Designing a minibinder against a Lactiplantibacillus plantarum SH3b protein

The target is an SH3b domain-containing protein from Lactiplantibacillus plantarum.

Target sequence: MVNASSSGSTTNESGNYTFKTATNIRTAPSTSASIVGQYNAGDTVHYIGKVVADGYTWLKYVGASGATRYVAVVN

Starting binder, an 87-residue miniprotein: SDEDLDNIDVDKLGPAENADFVAKLLKKLKKGKISKKQRKILKKLAKNLKKQVKKILKNVDDPQPKKNLKENLKLAKKAEAALAASS

Predicted structure:
């Protein structure tokens, strides 16, 4: 019997997300992390994970340079 | 609404929030419905948005985020021009 529980702050999940509002792009899943860009409403990103941290759900994706990026989303 | 616009902590905003507030306040300025306090906030937001964009553009790696930041710079410059014209 497999008794796996994957809950808490991080999940491995992929999908496409269309932003509802202008959203900062950060280097870590924190509101204190450096901002390295911005998506606007209507932009789409292909995320590869979700992180629950700092009071938000963060989508994790890989930018063009290969660096990991995070965006806070509203449900 | 106007309470949100009056209570902005201008030094704590990222470019997404800053650009959103700049757009809202610029609309009020163009309609002649901006308060004196909101005018001061708009001036600070526009200045800060320009600084933020210039700093972030040095490190942005994705085409769409780069285009969005260039749009933010254009918005900030438009707000500054409108403030100067309405002095």

Every structure and binding outcome here is computed, and nothing has been measured.

In the first trial, what would you predict D61N/Q64R in the binder does to complex formation?

Result: Complex formation is predicted to be strongly disfavoured, and no reliable pose emerges. In the starting design, loop residue D61 hydrogen-bonds to the target's S65 and forms a salt bridge with its R69, while Q64 in helix 4 rests against the target's Y39 and D43. Removing the negative charge or adding a long positive side chain could each be responsible. The starting design remains the incumbent, the best so far.

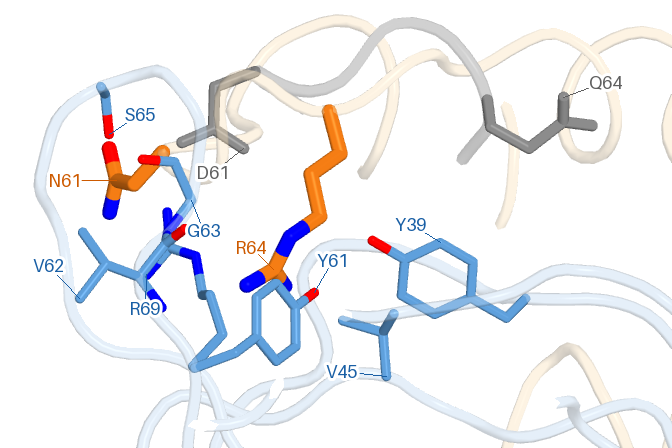
D61N/Q64R overlaid on the earlier pose near target Y39, S65 and R69, with old side chains gray, new ones orange and target residues blue. Here and below, any dashes link polar atoms that lie close in one sampled model; the discussion ignores those that don't recur across predictions.

Does G14H/P65N sacrifice binding strength?

Result: Yes, predicted strength falls sharply, with no dependable pose. The binder's G14, in a loop, only grazes the target's N24 and I35, but P65 in helix 4 packs against the target's I25 and Y39. Polar asparagine may suit that hydrophobic patch poorly, though the added histidine could also be at fault.

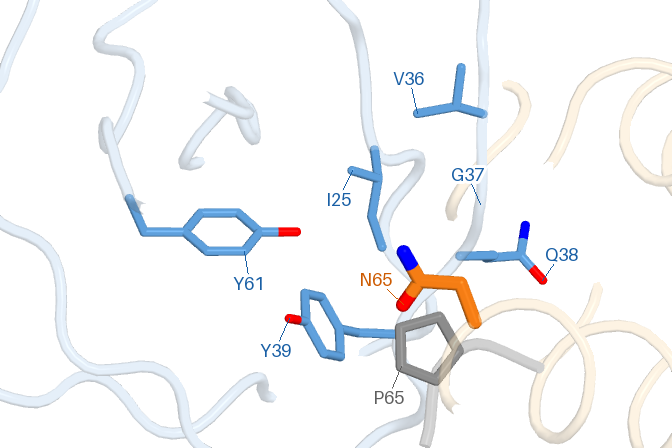
P65N beside target I25 and Y39.

Does A16D/E17L compromise binding relative to the incumbent?

Result: Yes, predicted binding suffers badly, and the binder cannot be placed with confidence. In helix 2, A16 nestles against the target's A22, T23 and Q38, and its backbone hydrogen-bonds to the target's N24 and Q38. E17 also bonds to that N24. The pair puts a charge in a snug site and removes a polar partner, and the two effects cannot be separated.

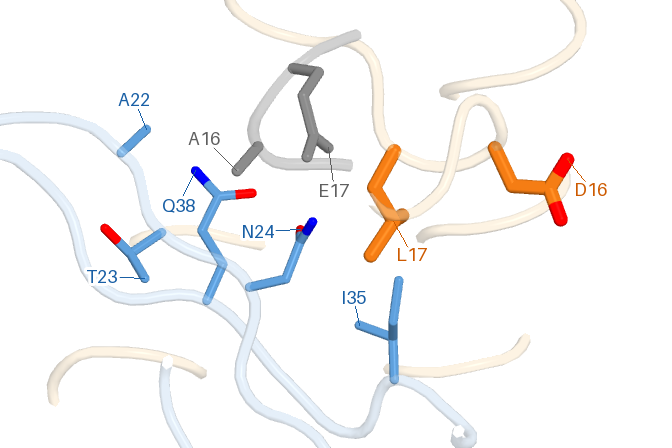
A16D/E17L overlaid on the earlier pose near target A22, T23, N24 and Q38.

How does A19S affect the thermodynamic favourability of binding?

Result: Predicted favourability rises greatly. A19, in helix 2, has no lasting contact with the target, whereas serine hydrogen-bonds to the target's Q38. A hydroxyl that reaches this amide with little extra bulk probably explains the gain. This variant becomes the incumbent.

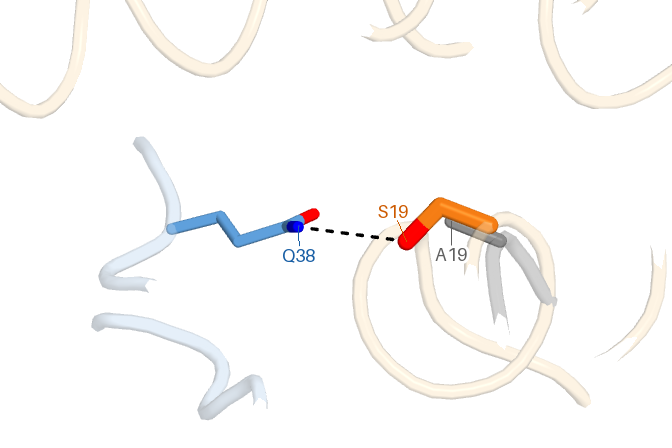
A19S beside target Q38.

Is the A16Y variant worse at binding than the incumbent?

Result: Yes, it is predicted to be far worse, and yields no trustworthy pose. Alanine lies close enough to the target's N24 and Q38 to bond through its backbone, which probably leaves too little room for an aromatic ring.

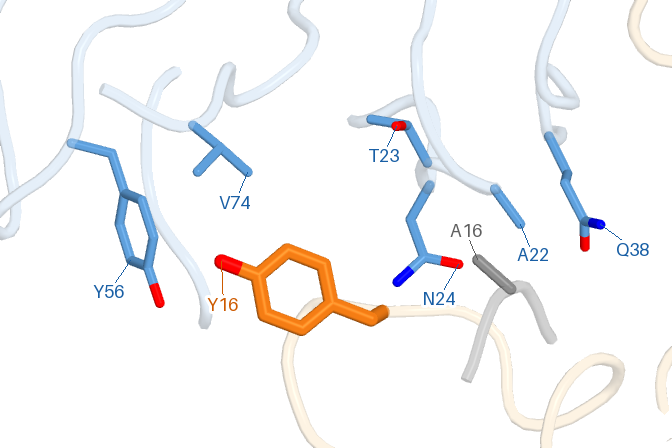
A16Y overlaid on the earlier pose near target A22, T23, N24 and Q38.

What would you predict for complex formation with N59E?

Result: Complex formation is predicted to be favoured. N59, in helix 3, only brushes the target's R69, while glutamate packs against the target's V36. Its longer side chain may supply useful contact, and no salt bridge appears. N59E joins A19S in the incumbent.

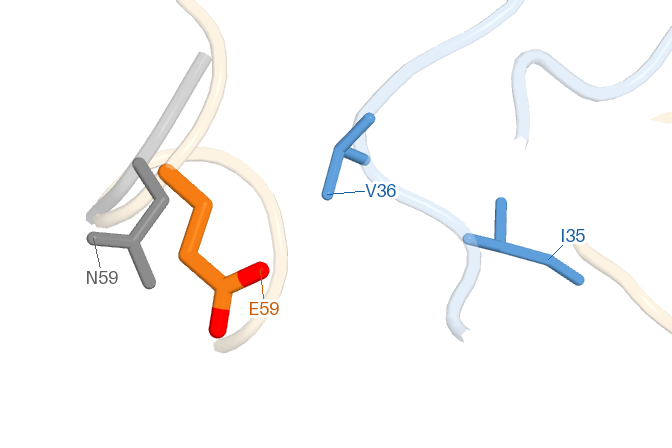
N59E beside target I35 and V36.

Does N68M cost binding strength?

Result: Yes, a great deal of predicted strength is lost, along with any reliable pose. From helix 4, N68 hydrogen-bonds to the target's N40, D43 and Q38 backbone. An amide can both donate and accept hydrogen bonds, and methionine presumably cannot sustain this network.

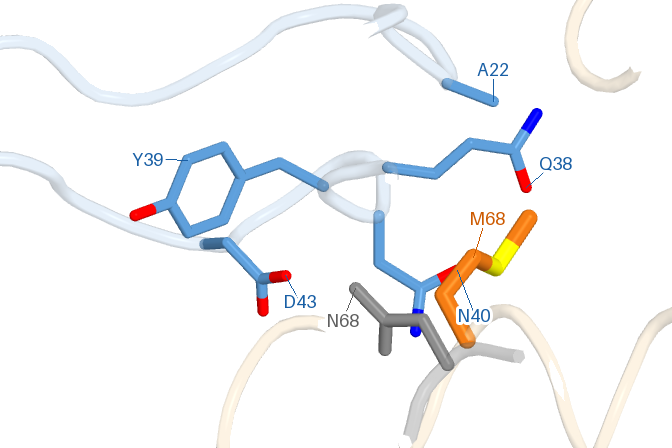
N68M beside target Q38, N40 and D43.

Does P65A compromise binding?

Result: Yes, predicted binding is weaker. Proline's ring packs against the target's I25 and Y39, but alanine only skims these and the neighbouring Q38. The binder's D61 gains contact with the target's G63, and its D62 bonds to the target's Y39, yet these apparently cannot offset the lost packing.

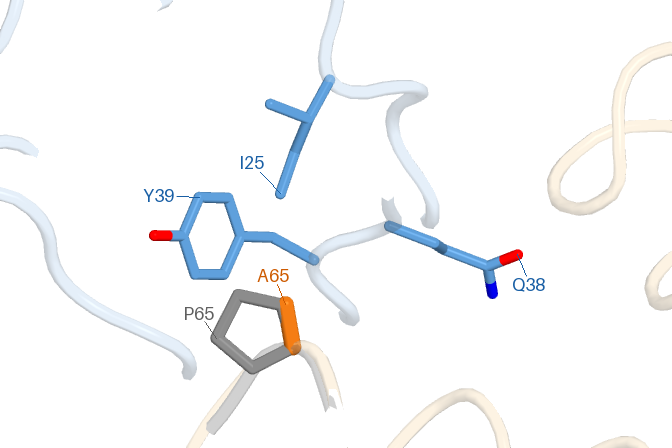
P65A beside target I25, Q38 and Y39.

What does A16M do to the favourability of binding?

Result: It goes down steeply in the prediction. Methionine keeps alanine's backbone bonds but loses contact with the target's T23, while the binder's D61 picks up the target's G63. Such small shifts hardly explain so large a drop, though crowding is plausible.

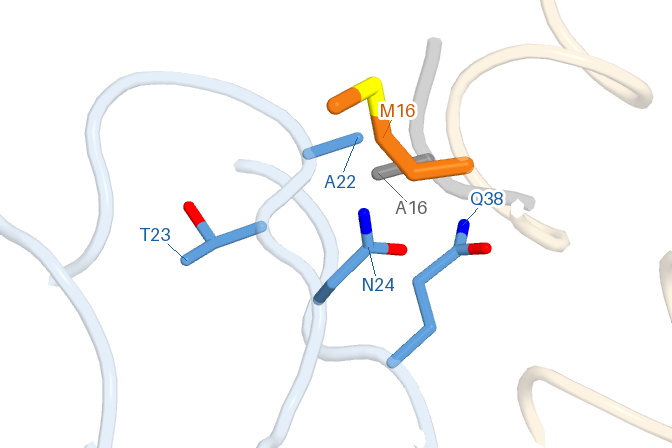
A16M beside target A22, T23, N24 and Q38.

Does the A16R variant bind less well than the incumbent?

Result: Yes, its predicted binding is much poorer. The backbone bonds survive, but packing against the target's N24 disappears, as does the bond from the binder's S19 to the target's Q38. The long side chain seems to disturb how helix 2 sits.

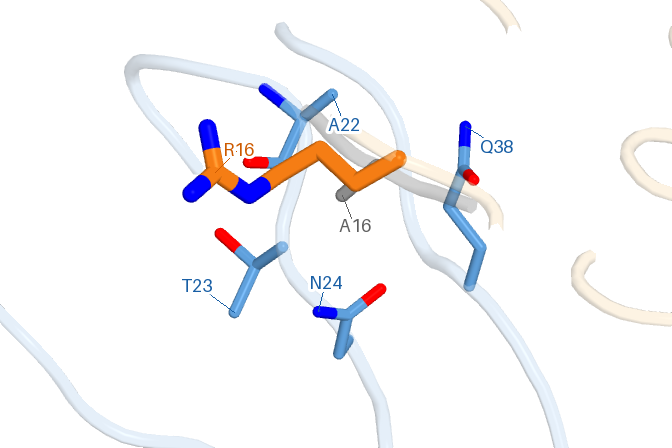
A16R beside target A22, T23, N24 and Q38.

What outcome would you expect from A16F for complex formation?

Result: Complex formation is predicted to be heavily disfavoured. Phenylalanine loses alanine's packing on the target's T23 and N24 and its backbone bond to N24. The binder's E17 and S19 lose their hydrogen bonds too, although its D61 gains contact with the target's G63. Aromatic, aliphatic and charged replacements all fare badly here, which points to size as the shared problem.

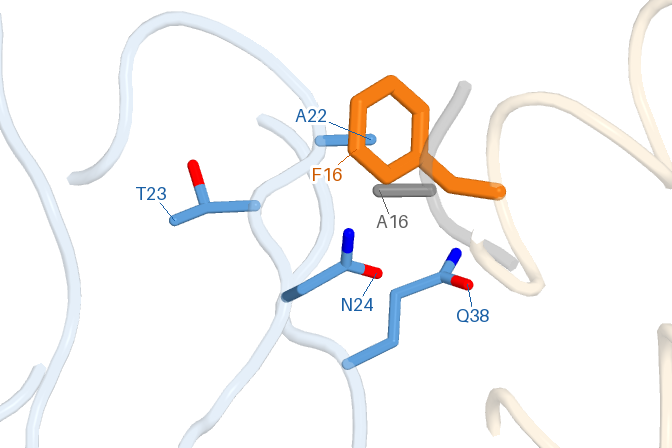
A16F beside target A22, T23, N24 and Q38.

Does S19A sacrifice binding strength?

Result: Yes, predicted strength declines. Restoring alanine removes the hydrogen bond to the target's Q38, and a new contact between the binder's D61 and the target's G63 does not compensate. The reversal supports the hydroxyl's value, and S19 stays.

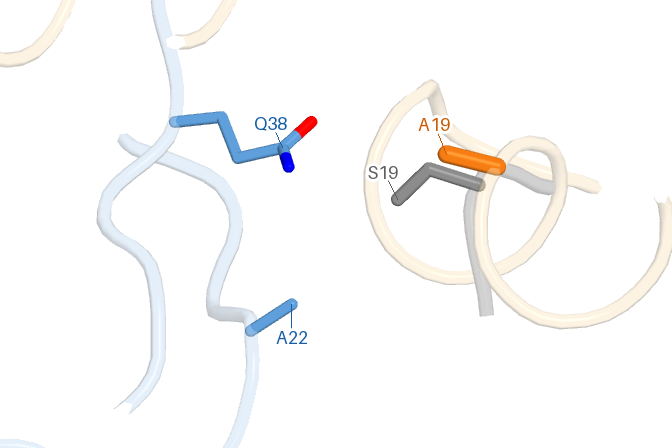
S19A beside target A22 and Q38.

Does N72H compromise binding relative to the incumbent?

Result: Yes, severely in the prediction, which finds no convincing pose. N72, in helix 4, hydrogen-bonds to the target's Q38. Histidine can form such bonds too, but its larger ring may not fit the geometry.

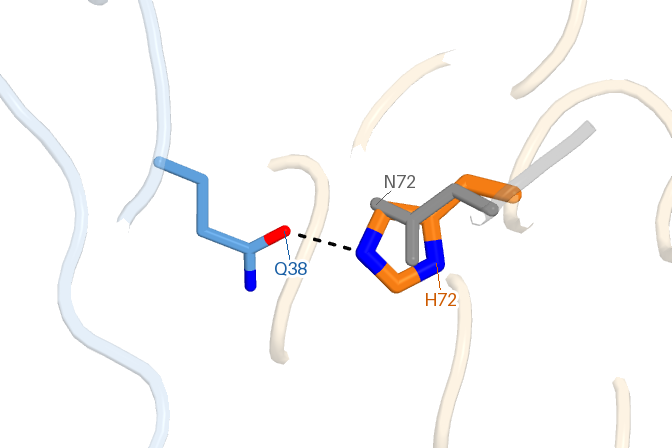
N72H beside target Q38.

How does the favourability of binding respond to G14A?

Result: It is predicted to be essentially unaffected. Like glycine, alanine only grazes the target's N24 and I35, adding a faint touch on the target's R26. This peripheral position seems to have room for a methyl group, but the incumbent keeps G14.

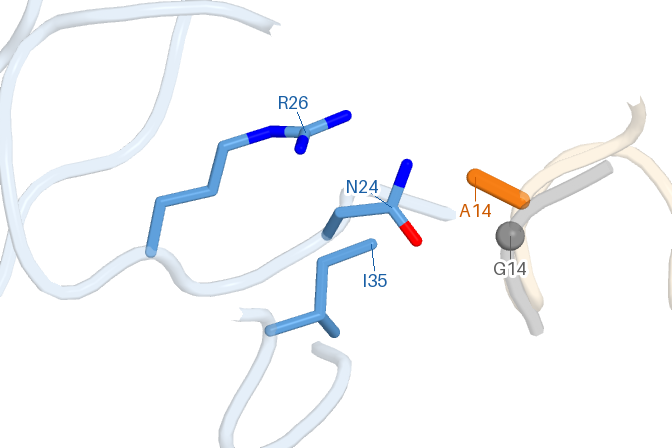
G14A beside target N24, R26 and I35.

Is the I56V variant a poorer binder than the incumbent?

Result: No, it is predicted to be roughly equivalent. Both side chains pack from helix 3 against the target's V36, so isoleucine's extra carbon appears dispensable. The incumbent keeps I56.

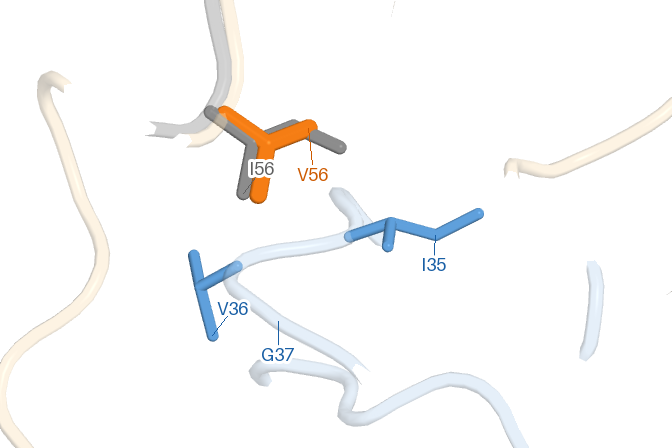
I56V beside target I35, V36 and G37.

What would you predict P15V/V53A does to complex formation?

Result: Complex formation is predicted to be favoured. P15, in helix 2, packs against the target's I35, whereas valine packs against the target's Q38 and makes a backbone hydrogen bond to its N24. Replacing proline frees a backbone NH, which may allow that bond. Position 53, in helix 3, has no persistent target contact either way, but could act through the fold, so neither substitution can take sole credit. Both are carried forward.

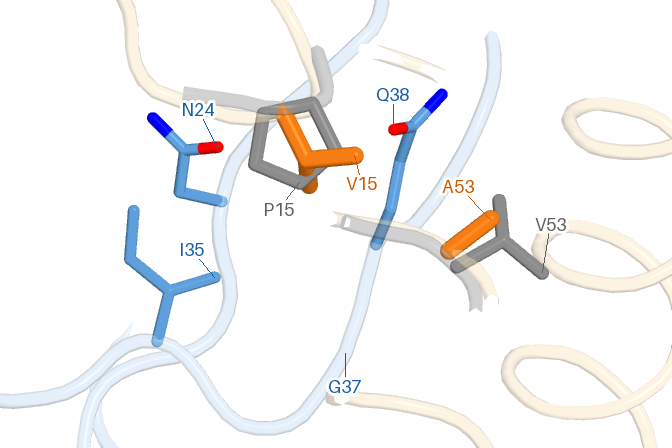
P15V/V53A with target N24, I35, G37 and Q38.

The best design overall carries P15V/A19S/V53A/N59E. It has a confidently modelled interface and is predicted to bind far better than the starting design.

Final sequence: SDEDLDNIDVDKLGVAENSDFVAKLLKKLKKGKISKKQRKILKKLAKNLKKQAKKILKEVDDPQPKKNLKENLKLAKKAEAALAASS

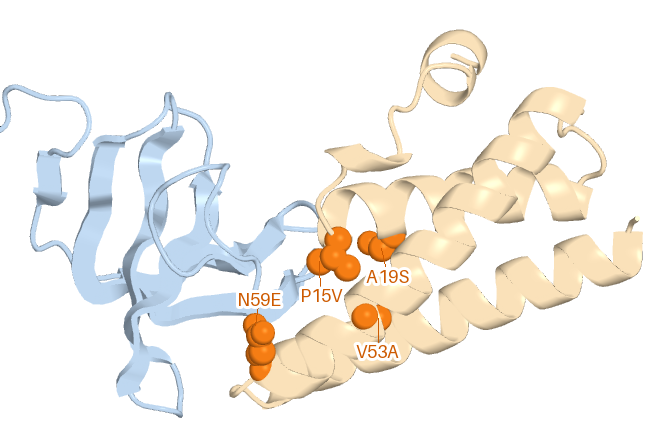
The whole final complex, with the target pale blue, the binder pale orange and side chains that differ from the start as orange spheres.

The predictions favour a binder that surrounds the target's Q38 with compact polar groups: serine at binder position 19, asparagine at 72, and asparagine at 68, which reaches that residue's backbone as well as the target's N40 and D43. They favour alanine at 16, with the backbone of helix 2 bonded to the target's N24 and Q38, and proline at 65 against the target's I25 and Y39. Isoleucine or valine serves at 56 against the target's V36, and glycine or alanine at 14.

Valine at 15 is favoured together with alanine at 53. Glutamate is favoured at 59, although its contact with the target's V36 does not persist in the final model. The binder's E17, D61 and Q64 keep their contacts with the target's N24, S65 and R69, and D43, respectively, but none is tested alone. Above all, the predictions argue against bulk at 16, shrinking the side chain at 65, and giving up the polar groups at 19, 68 and 72 for ones that cannot make the same hydrogen bonds.